Student: Which surface of the target does this nanobody cover?

Tutor: A largely helical patch on an OsmC-like protein from Bacillales. These designs have not been made or tested, so every structure and outcome here is a prediction.

Student: The target sequence is: MAHLKTVWNGSTKGNGTITGDKMDTPIAIPTVSGGSGDGANPTDLLAASAASCYAMTLIALTAARNLPVIGLVMTTEAVNSKDKGLKIIHYPEVSLPESATEEEIKFVERAFNTADMGCHIGNLLKRADAEIKIEGKISLE

The starting nanobody, numbered sequentially rather than by an antibody scheme, is: QVQLQESGGGLVQPGGSLRLSCAASGTIDFFFAMGWYRQAPGKERELVASILNDNPADYAESVEGRFTISRDNVKNTLYLQMNSLKPEDTAMYYCRDIFTNSWGQGTQVTVSS

A model of the two together, with the target as the first chain:
């Protein structure tokens, strides 16, 4: 269960926070909308929620098959526009050892799409007409 | 801490059926990631089937079409329906919570004529 407290100080150029047991996030109105820009806006928070869910789903897929994943680095881009809605692109990069087998590499290649299908938060956003794309990459180390 | 208890194993003839159950206790958060694994004598433990969040069930090629994994969301119980059993399905079957890497004690399935 999530318990969050939102505090806002000042007017539109002010700043706020969202706090909970495991979260402490500054929030602000973006400068293009007349705010301070010194904090996350609602699109940032939606993208972060989608990114964390995707990353965790991808890691679980690899863990179920005991793949030798060294790590995951991912960037996420999100744009929310009036006429086109929310669009999210995840750029996951999975690191495998140089000794990884061709089967393991092919599994990770498929897992990029499988994780998108299984991401619960991503699926909620798609039901709300968001577009989500995955641009996956594998590095051998 | 997640605690797992398997049941439903036994001796069955080829072509027979069994249903395995895995009762999970403890708090399972918003991410559900559980699977059935098996280990035959002299072999490594292998994935049989898994359910991860909203994904379709994932099956090992050797059991696809014969086994069905399912979840009771109310009882927090994972099932494995095993049909058309073959001697090569003989193994100790384990339930696993993937995020905590927690395993049950296992339940033996023996398929013998």
């Amino acid at each position: 269960m999530a318990h969050l407290k939102t505090v806002w100080n000042g007017s539109t150029k002010g700043n706020g926070t969202i706090t909970g047991d495991k979260m402490d996030t500054p929030i602000a109105i973006p400068t293009v909308s007349g705010g301070s820009g010194d904090g996350a806006n609602p699109t940032d928070l939606l993208a972060a929620s989608a990114a964390s869910c995707y990353a965790m789903t991808l890691i679980a897929l690899t863990a179920a098959r005991n793949l030798p994943v060294i790590g995951l680095v991912m960037t996420t881009e999100a744009v929310n526009s009036k006429d086109k809605g929310l669009k999210i692109i995840h750029y996951p990069e999975v690191s495998l050892p140089e000794s990884a087998t061709e089967e393991e590499i092919k599994f990770v290649e498929r897992a990029f799409n499988t994780a998108d299908m299984g991401c619960h938060i991503g699926n909620l956003l798609k039901r709300a007409d968001a577009e989500i794309k995955i641009e996956g990459k594998i590095s051998l180390e | 801490q997640v605690q797992l208890q398997e049941s439903g194993g036994g001796l069955v003839q080829p072509g027979g059926s069994l249903r395995l159950s895995c009762a999970a206790s403890g708090t399972i958060d918003f991410f559900f990631a559980m699977g059935w694994y098996r280990q035959a004598p002299g072999k490594e433990r292998e994935l049989v089937a898994s359910i991860l969040n909203d994904n379709p069930a994932d099956y090992a090629e050797s059991v696809e079409g014969r086994f069905t994994i399912s979840r009771d969301n109310v009882k927090n119980t994972l099932y494995l329906q095993m049909n058309s059993l073959k001697p090569e399905d003989t193994a100790m079957y384990y339930c696993r919570d993937i995020f905590t890497n927690s395993w049950g004690q296992g339940t033996q399935v023996t398929v013998s004529s």

The first round puts tyrosine in place of Phe30, lysine in place of Asn55, glutamine in place of Tyr59 and tyrosine in place of Arg96. What do those nanobody residues touch?

Tutor: Phe30 in CDR1 rests on the target's His120 and Ile121. In CDR2, Asn55 hydrogen-bonds to the Thr114 backbone and lies against Gly118, while Tyr59 grazes Arg65. Arg96 in CDR3 hydrogen-bonds to the Ala63 backbone. Predicted binding is much weaker, and no reliable complex emerges, so the cause is unclear. We keep the starting design.

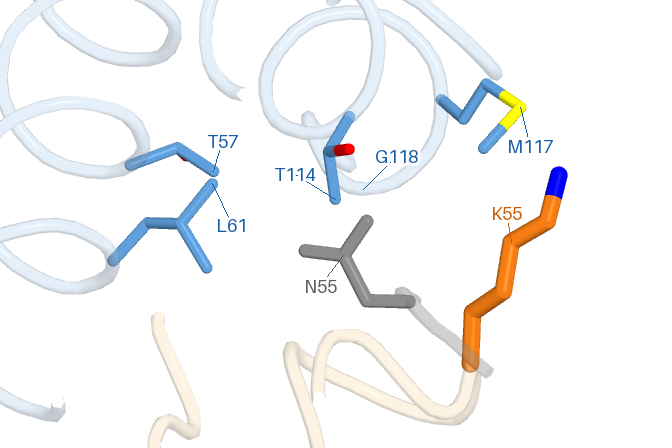
Lysine (orange) in place of Asn55 (gray), with target residues including Thr114 and Gly118 in blue. Dashes in these pictures mark polar contacts in a single prediction; only those that persist from model to model count as bonds in the text.

Student: What about glycine in place of Asn53, phenylalanine in place of Asp58, isoleucine in place of Tyr59 and tyrosine in place of Phe99?

Tutor: Asn53 hydrogen-bonds to the target's Thr57, Asp58 forms a salt bridge with Arg65, Tyr59 brushes that arginine, and Phe99 covers Met56 and Ala60. The set is predicted to be strongly deleterious. Its placement is uncertain, though losing both polar partners may contribute.

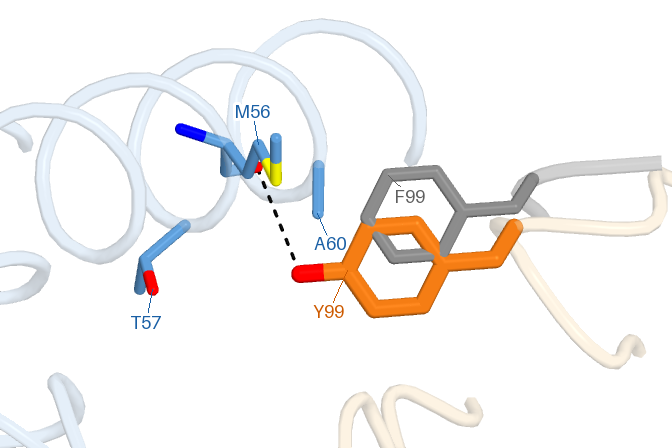
Tyrosine in place of Phe99, near the target's Met56, Thr57 and Ala60.

Student: And tryptophan in place of Ile98, alone?

Tutor: Ile98 in CDR3 sits against the target's Ala63 and Ala64. The change is predicted to weaken binding greatly, leaving no dependable arrangement. The large ring probably cannot fit where the loop approaches the helix so closely.

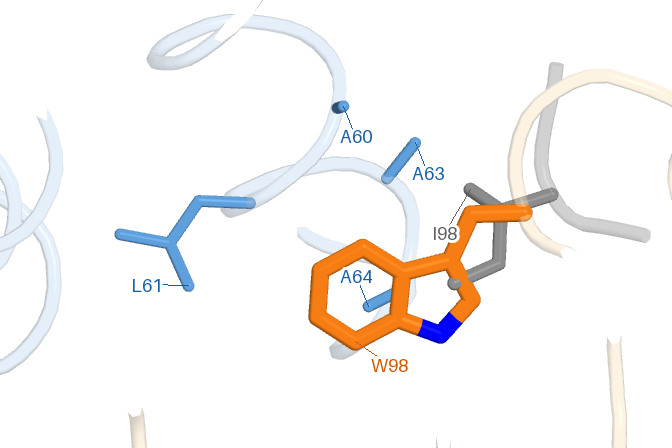
Tryptophan in place of Ile98, near the target's Ala60, Ala63 and Ala64.

Student: What does isoleucine in place of Phe30 do?

Tutor: It replaces the ring lying on the target's His120 and Ile121. This is predicted to be beneficial and becomes the best design so far. Ile30 has no persistent target contact here, so the contacts don't explain the gain.

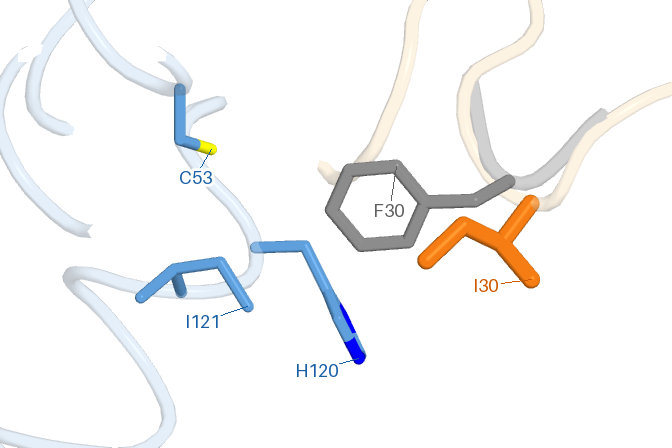
Isoleucine in place of Phe30, near the target's His120 and Ile121.

Student: With Ile30 kept, how about leucine in place of Phe31, glutamine in place of Asn55 and serine in place of Asp58?

Tutor: Phe31 touches the target's Cys53, Asn55 meets Thr114 and Gly118, and Asp58 pairs with Arg65. Predicted binding is far weaker, with no trustworthy placement. Serine cannot form the salt bridge, which is one possible cause.

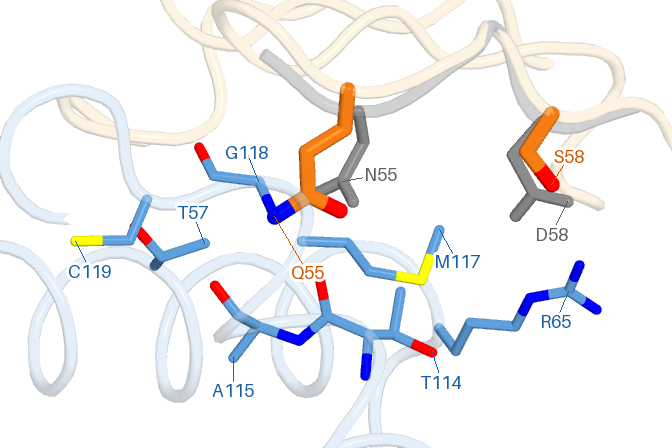
Glutamine in place of Asn55 and serine in place of Asp58, overlaid on the earlier pose near the target's Arg65, Thr114 and Gly118.

Student: Suppose we put threonine in place of Phe31, serine in place of Arg96 and leucine in place of Ile98?

Tutor: Phe31 meets the target's Cys53, Arg96 bonds to the Ala63 backbone, and Ile98 now spans Ala60, Ala63 and Ala64. Together the changes are predicted to weaken binding sharply. The complex is unresolved, but the shorter threonine and serine may fall short of the target.

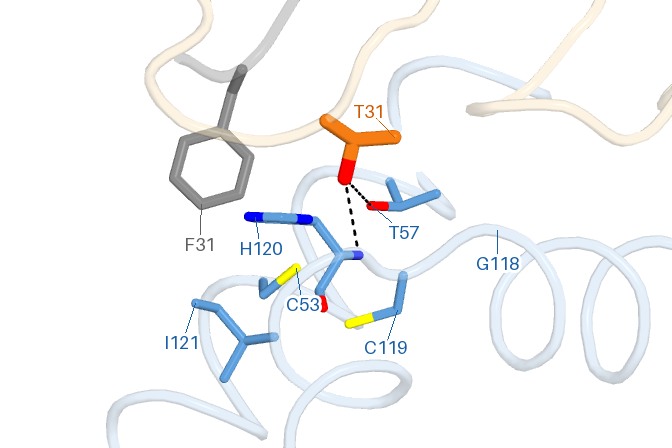
Threonine in place of Phe31, near the target's Cys53, His120 and Ile121.

Student: How does the design fare with leucine in place of Ala33, valine in place of Asp54, aspartate in place of Asn55 and leucine in place of Ile98?

Tutor: Ala33 skims the target's Ala60. Asp54 lies against Gly118 and His120, hydrogen-bonding backbone to backbone with Gly118 and also to His120 and Asn123. Asn55 meets Thr114 and Gly118, and Ile98 the alanines. The combination is predicted to be highly deleterious. Without a credible structure, crowding near Ala60 and lost hydrogen bonds are only guesses.

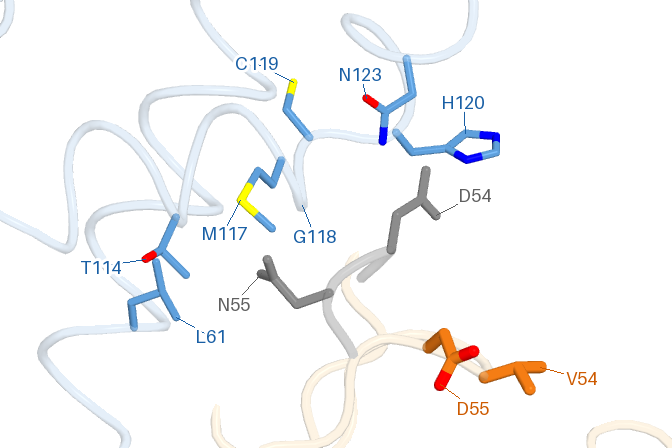
Valine in place of Asp54 and aspartate in place of Asn55, overlaid on the earlier pose near the target's Gly118, His120 and Asn123.

Student: What of tyrosine in place of both Leu52 and Asn55, leucine in place of Asp58 and glycine in place of Phe99?

Tutor: Leu52 in CDR2 nestles against the target's Ala60 and Leu61. Asn55 lies on Gly118, Asp58 pairs with Arg65, and Phe99 covers Met56 and Ala60. Predicted binding is again much weaker, with no settled position. Added bulk, lost charge and lost nonpolar cover could each matter.

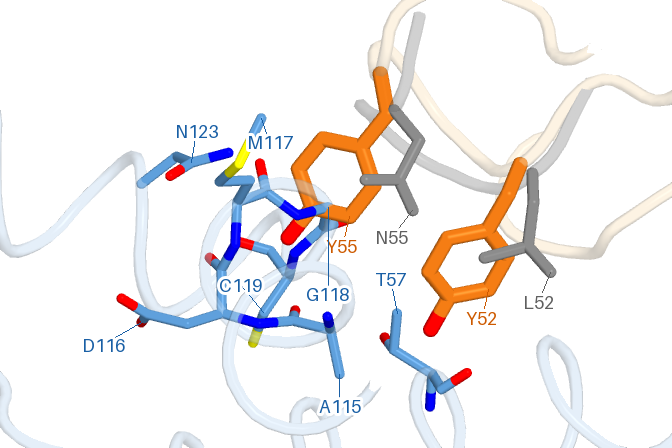
Tyrosine in place of Asn55 and Leu52, overlaid on the earlier pose near the target's Thr57, Met117 and Gly118.

Student: And just aspartate in place of Leu52?

Tutor: That leucine's partners, Ala60 and Leu61, are both nonpolar. The change is predicted to be severely deleterious, and no convincing complex forms. Burying a charge there would strip away its water without offering a partner, which likely explains the loss.

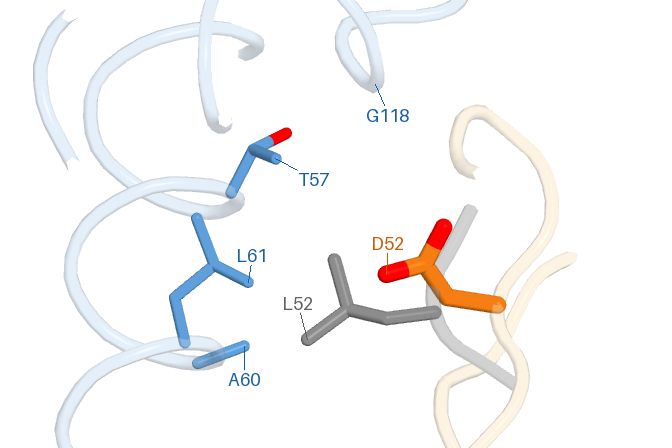
Aspartate in place of Leu52, overlaid on the earlier pose near the target's Ala60 and Leu61.

Student: What happens with asparagine in place of Ile98?

Tutor: Ile98 covers the target's Ala60, Ala63 and Ala64. Asparagine is predicted to weaken binding greatly, leaving the placement uncertain. Alanine side chains offer an amide no hydrogen bonds. Taken with tryptophan, this suggests that both size and polarity matter here.

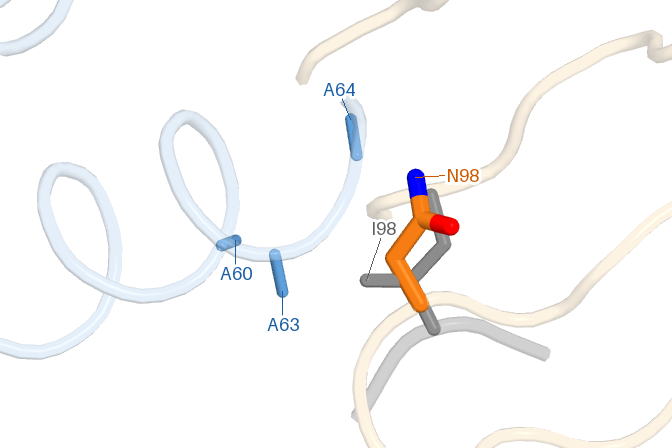
Asparagine in place of Ile98, near the target's Ala60, Ala63 and Ala64.

Student: What about phenylalanine in place of Ile28?

Tutor: Ile28 in CDR1 has no lasting contact with the target. The change is predicted to be neutral and is not kept. Phenylalanine makes no lasting contact either, so the position probably lies outside the interface.

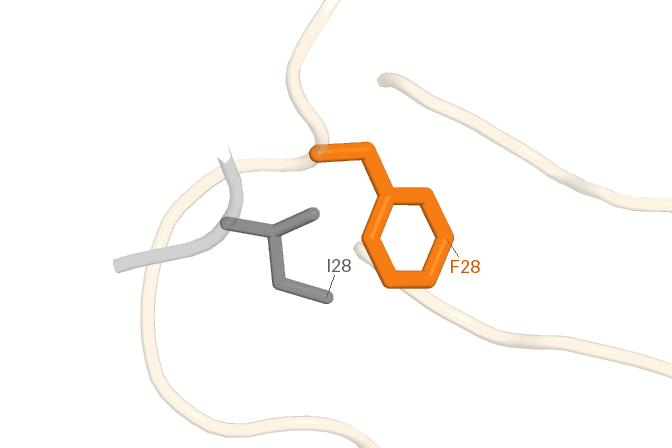
Phenylalanine in place of Ile28, with no target residue close enough to draw.

Student: Then glutamine in place of Asn53, histidine in place of Asp54 and valine in place of Phe99?

Tutor: Asn53 bonds to the target's Thr57, Asp54 to Gly118, His120 and Asn123, and Phe99 rests on Met56 and Ala60. Predicted binding is far weaker, with no reliable pose. Longer side chains might upset the CDR2 hydrogen bonds, but valine could also be responsible.

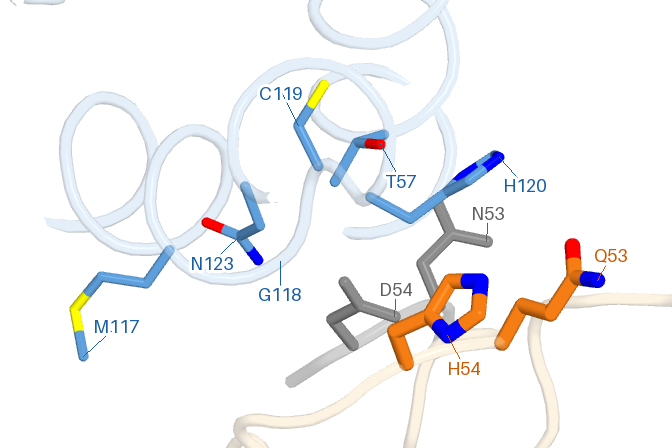
Histidine in place of Asp54 and glutamine in place of Asn53, near the target's Thr57, His120 and Asn123.

Student: What does asparagine in place of Arg96 do by itself?

Tutor: Arg96 reaches the backbone of the target's Ala63. The change is predicted to weaken binding. Asn96, probably too short, loses steady contact, and CDR2 rearranges. Leu52 leaves Ala60, Asn53 trades Thr57 for the Gly118 backbone, and Asp54 loses its backbone bond to Gly118. New bonds from Asn55 to the Met117 backbone and from Tyr59's backbone to Arg65 apparently don't compensate.

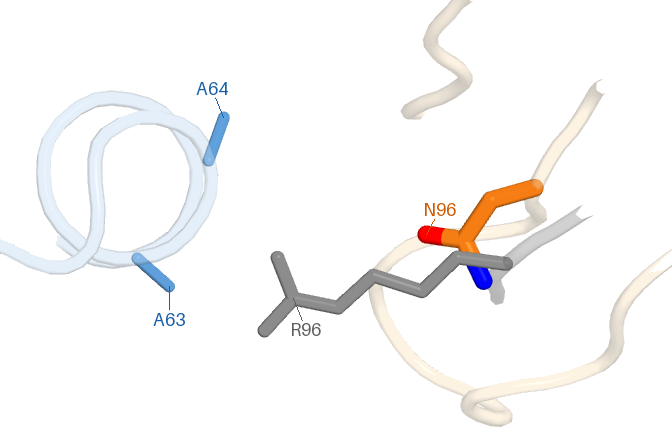
Asparagine in place of Arg96, near the target's Ala63 and Ala64.

Student: Consider methionine in place of Asp54, histidine in place of Asn55, glutamate in place of Asp58 and lysine in place of Arg96.

Tutor: The original residues bond to the target around His120 and at Thr114, Arg65 and Ala63, respectively. This round is predicted to be strongly deleterious and yields no dependable complex. Glutamate and lysine preserve charge but alter reach, and their effects cannot be separated from the others.

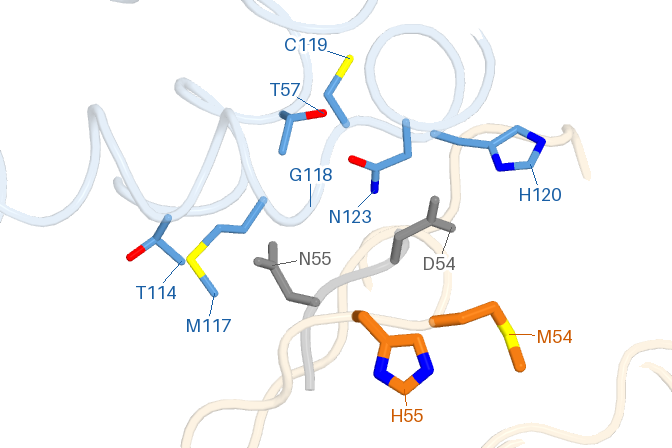
Methionine in place of Asp54 and histidine in place of Asn55, near the target's Thr114, Gly118 and His120.

Student: How about isoleucine in place of each of Leu52, Asn55 and Pro56?

Tutor: Leu52 touches the target's Ala60 and Leu61, Asn55 meets Thr114 and Gly118, and Pro56 has no steady partner. Predicted binding is much stronger, making this the best design so far. Ile52 keeps leucine's contacts, Ile55 covers Gly118 and His120, and Ile56 reaches Leu61, Thr114 and Gly118. Asp54 releases Gly118 and its bond to His120, while Asn53 bonds to the Gly118 backbone, and the backbones of Asn53 and Ile30 bond to His120. Glycine, lacking a side chain, leaves room for close nonpolar packing. That may explain the gain, though no single change can be credited.

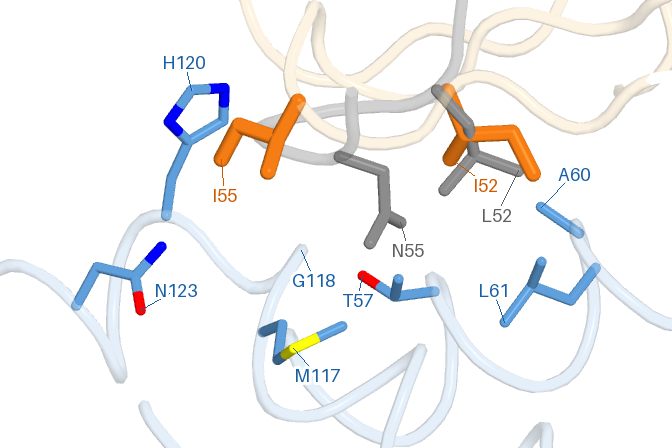
Isoleucine in place of Asn55 and Leu52, near the target's Ala60, Leu61, Gly118 and His120.

Student: Keeping those isoleucines, what about valine in place of Ile98?

Tutor: Here Ile98 touches the target's Ala63 and Ala64. The change is predicted to be neutral, so isoleucine stays. Valine makes the same contacts, suggesting that a compact, branched nonpolar group is enough.

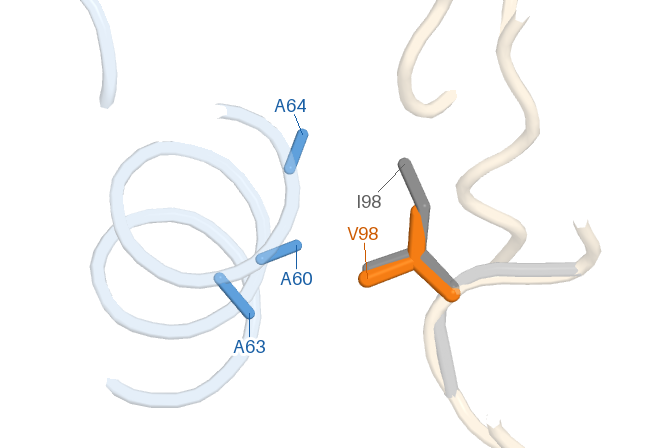
Valine in place of Ile98, near the target's Ala60, Ala63 and Ala64.

Student: And aspartate in place of Phe99?

Tutor: Phe99 now rests on the target's Ala60. The change is predicted to be deleterious. Asp99 holds no steady contact, probably because a short, charged group favors water over an alanine.

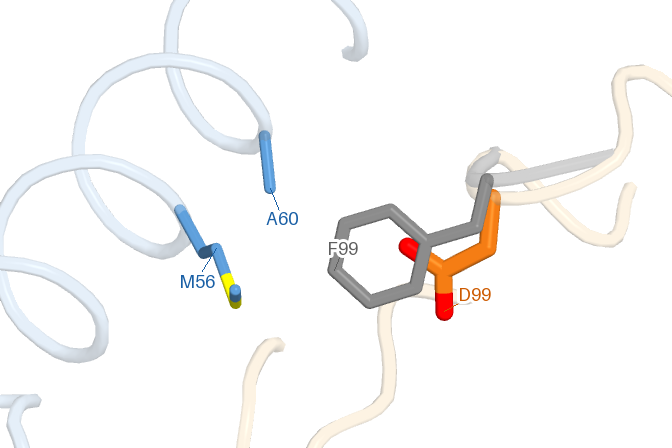
Aspartate in place of Phe99, near the target's Met56 and Ala60.

Student: What comes of isoleucine in place of Phe31, glutamine in place of Ala57, valine in place of Ile98 and leucine in place of Phe99?

Tutor: Phe31 touches the target's Cys53, Ala57 has no regular partner, Ile98 meets Ala63 and Ala64, and Phe99 meets Ala60. The set is predicted to strengthen binding and is carried forward. Ile31 touches Met56 as well as Cys53, Gln57 stays free, and Val98 and Leu99 keep their predecessors' contacts. Ile30 gains Ile121 but loses its backbone bond to His120, Asp58 gains Phe107, and Ile56 leaves Leu61. Smaller nonpolar groups may seat better, but only valine appears alone, where it is predicted to be neutral.

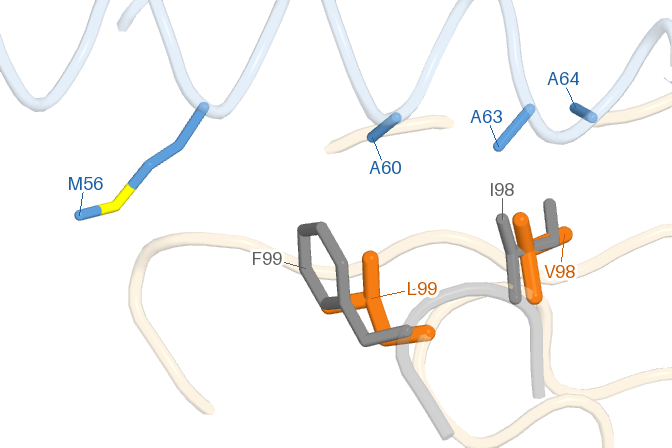
Valine in place of Ile98 and leucine in place of Phe99, near the target's Ala60, Ala63 and Ala64.

Student: Which design is best overall?

Tutor: That last one. Its modelled interface is confident, and its predicted binding is much stronger than the starting design's.

Its sequence is: QVQLQESGGGLVQPGGSLRLSCAASGTIDIIFAMGWYRQAPGKERELVASIINDIIQDYAESVEGRFTISRDNVKNTLYLQMNSLKPEDTAMYYCRDVLTNSWGQGTQVTVSS

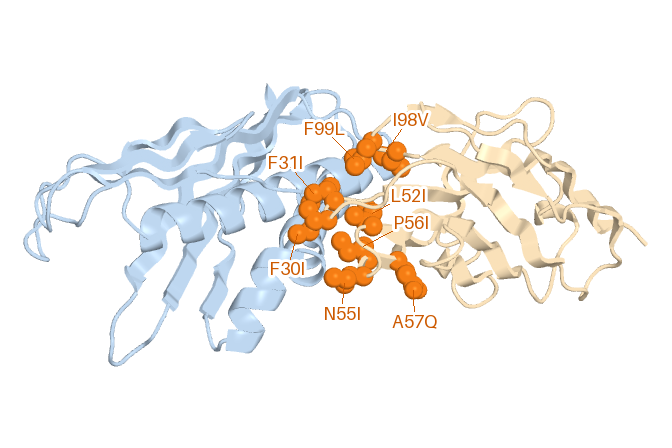
The whole final complex, with the target pale blue, the nanobody pale orange and side chains that differ from the start as orange spheres.

Student: So what does this target want from a binder?

Tutor: The predictions favor modestly sized nonpolar side chains. Binder positions 52, 98 and 99 cover the target's Ala60, Leu61, Ala63 and Ala64. Isoleucines at 55 and 56 lie over Gly118, and those at 30 and 31 meet His120, Ile121, Cys53 and Met56.

Polar contacts accompany this packing. Arg96 reaches the Ala63 backbone and Asn66, Asn53 bonds to Thr57, Gly118 and His120, and Asp58 pairs with Arg65. The framework adds Tyr37 at the Ala64 backbone and Leu47 against Arg65. Asn53 and Asp58 look worth keeping, though neither is ever changed alone.

The predictions disfavor aspartate at 52 or 99, a bulky ring or polar amide at 98, and shortening Arg96 to asparagine.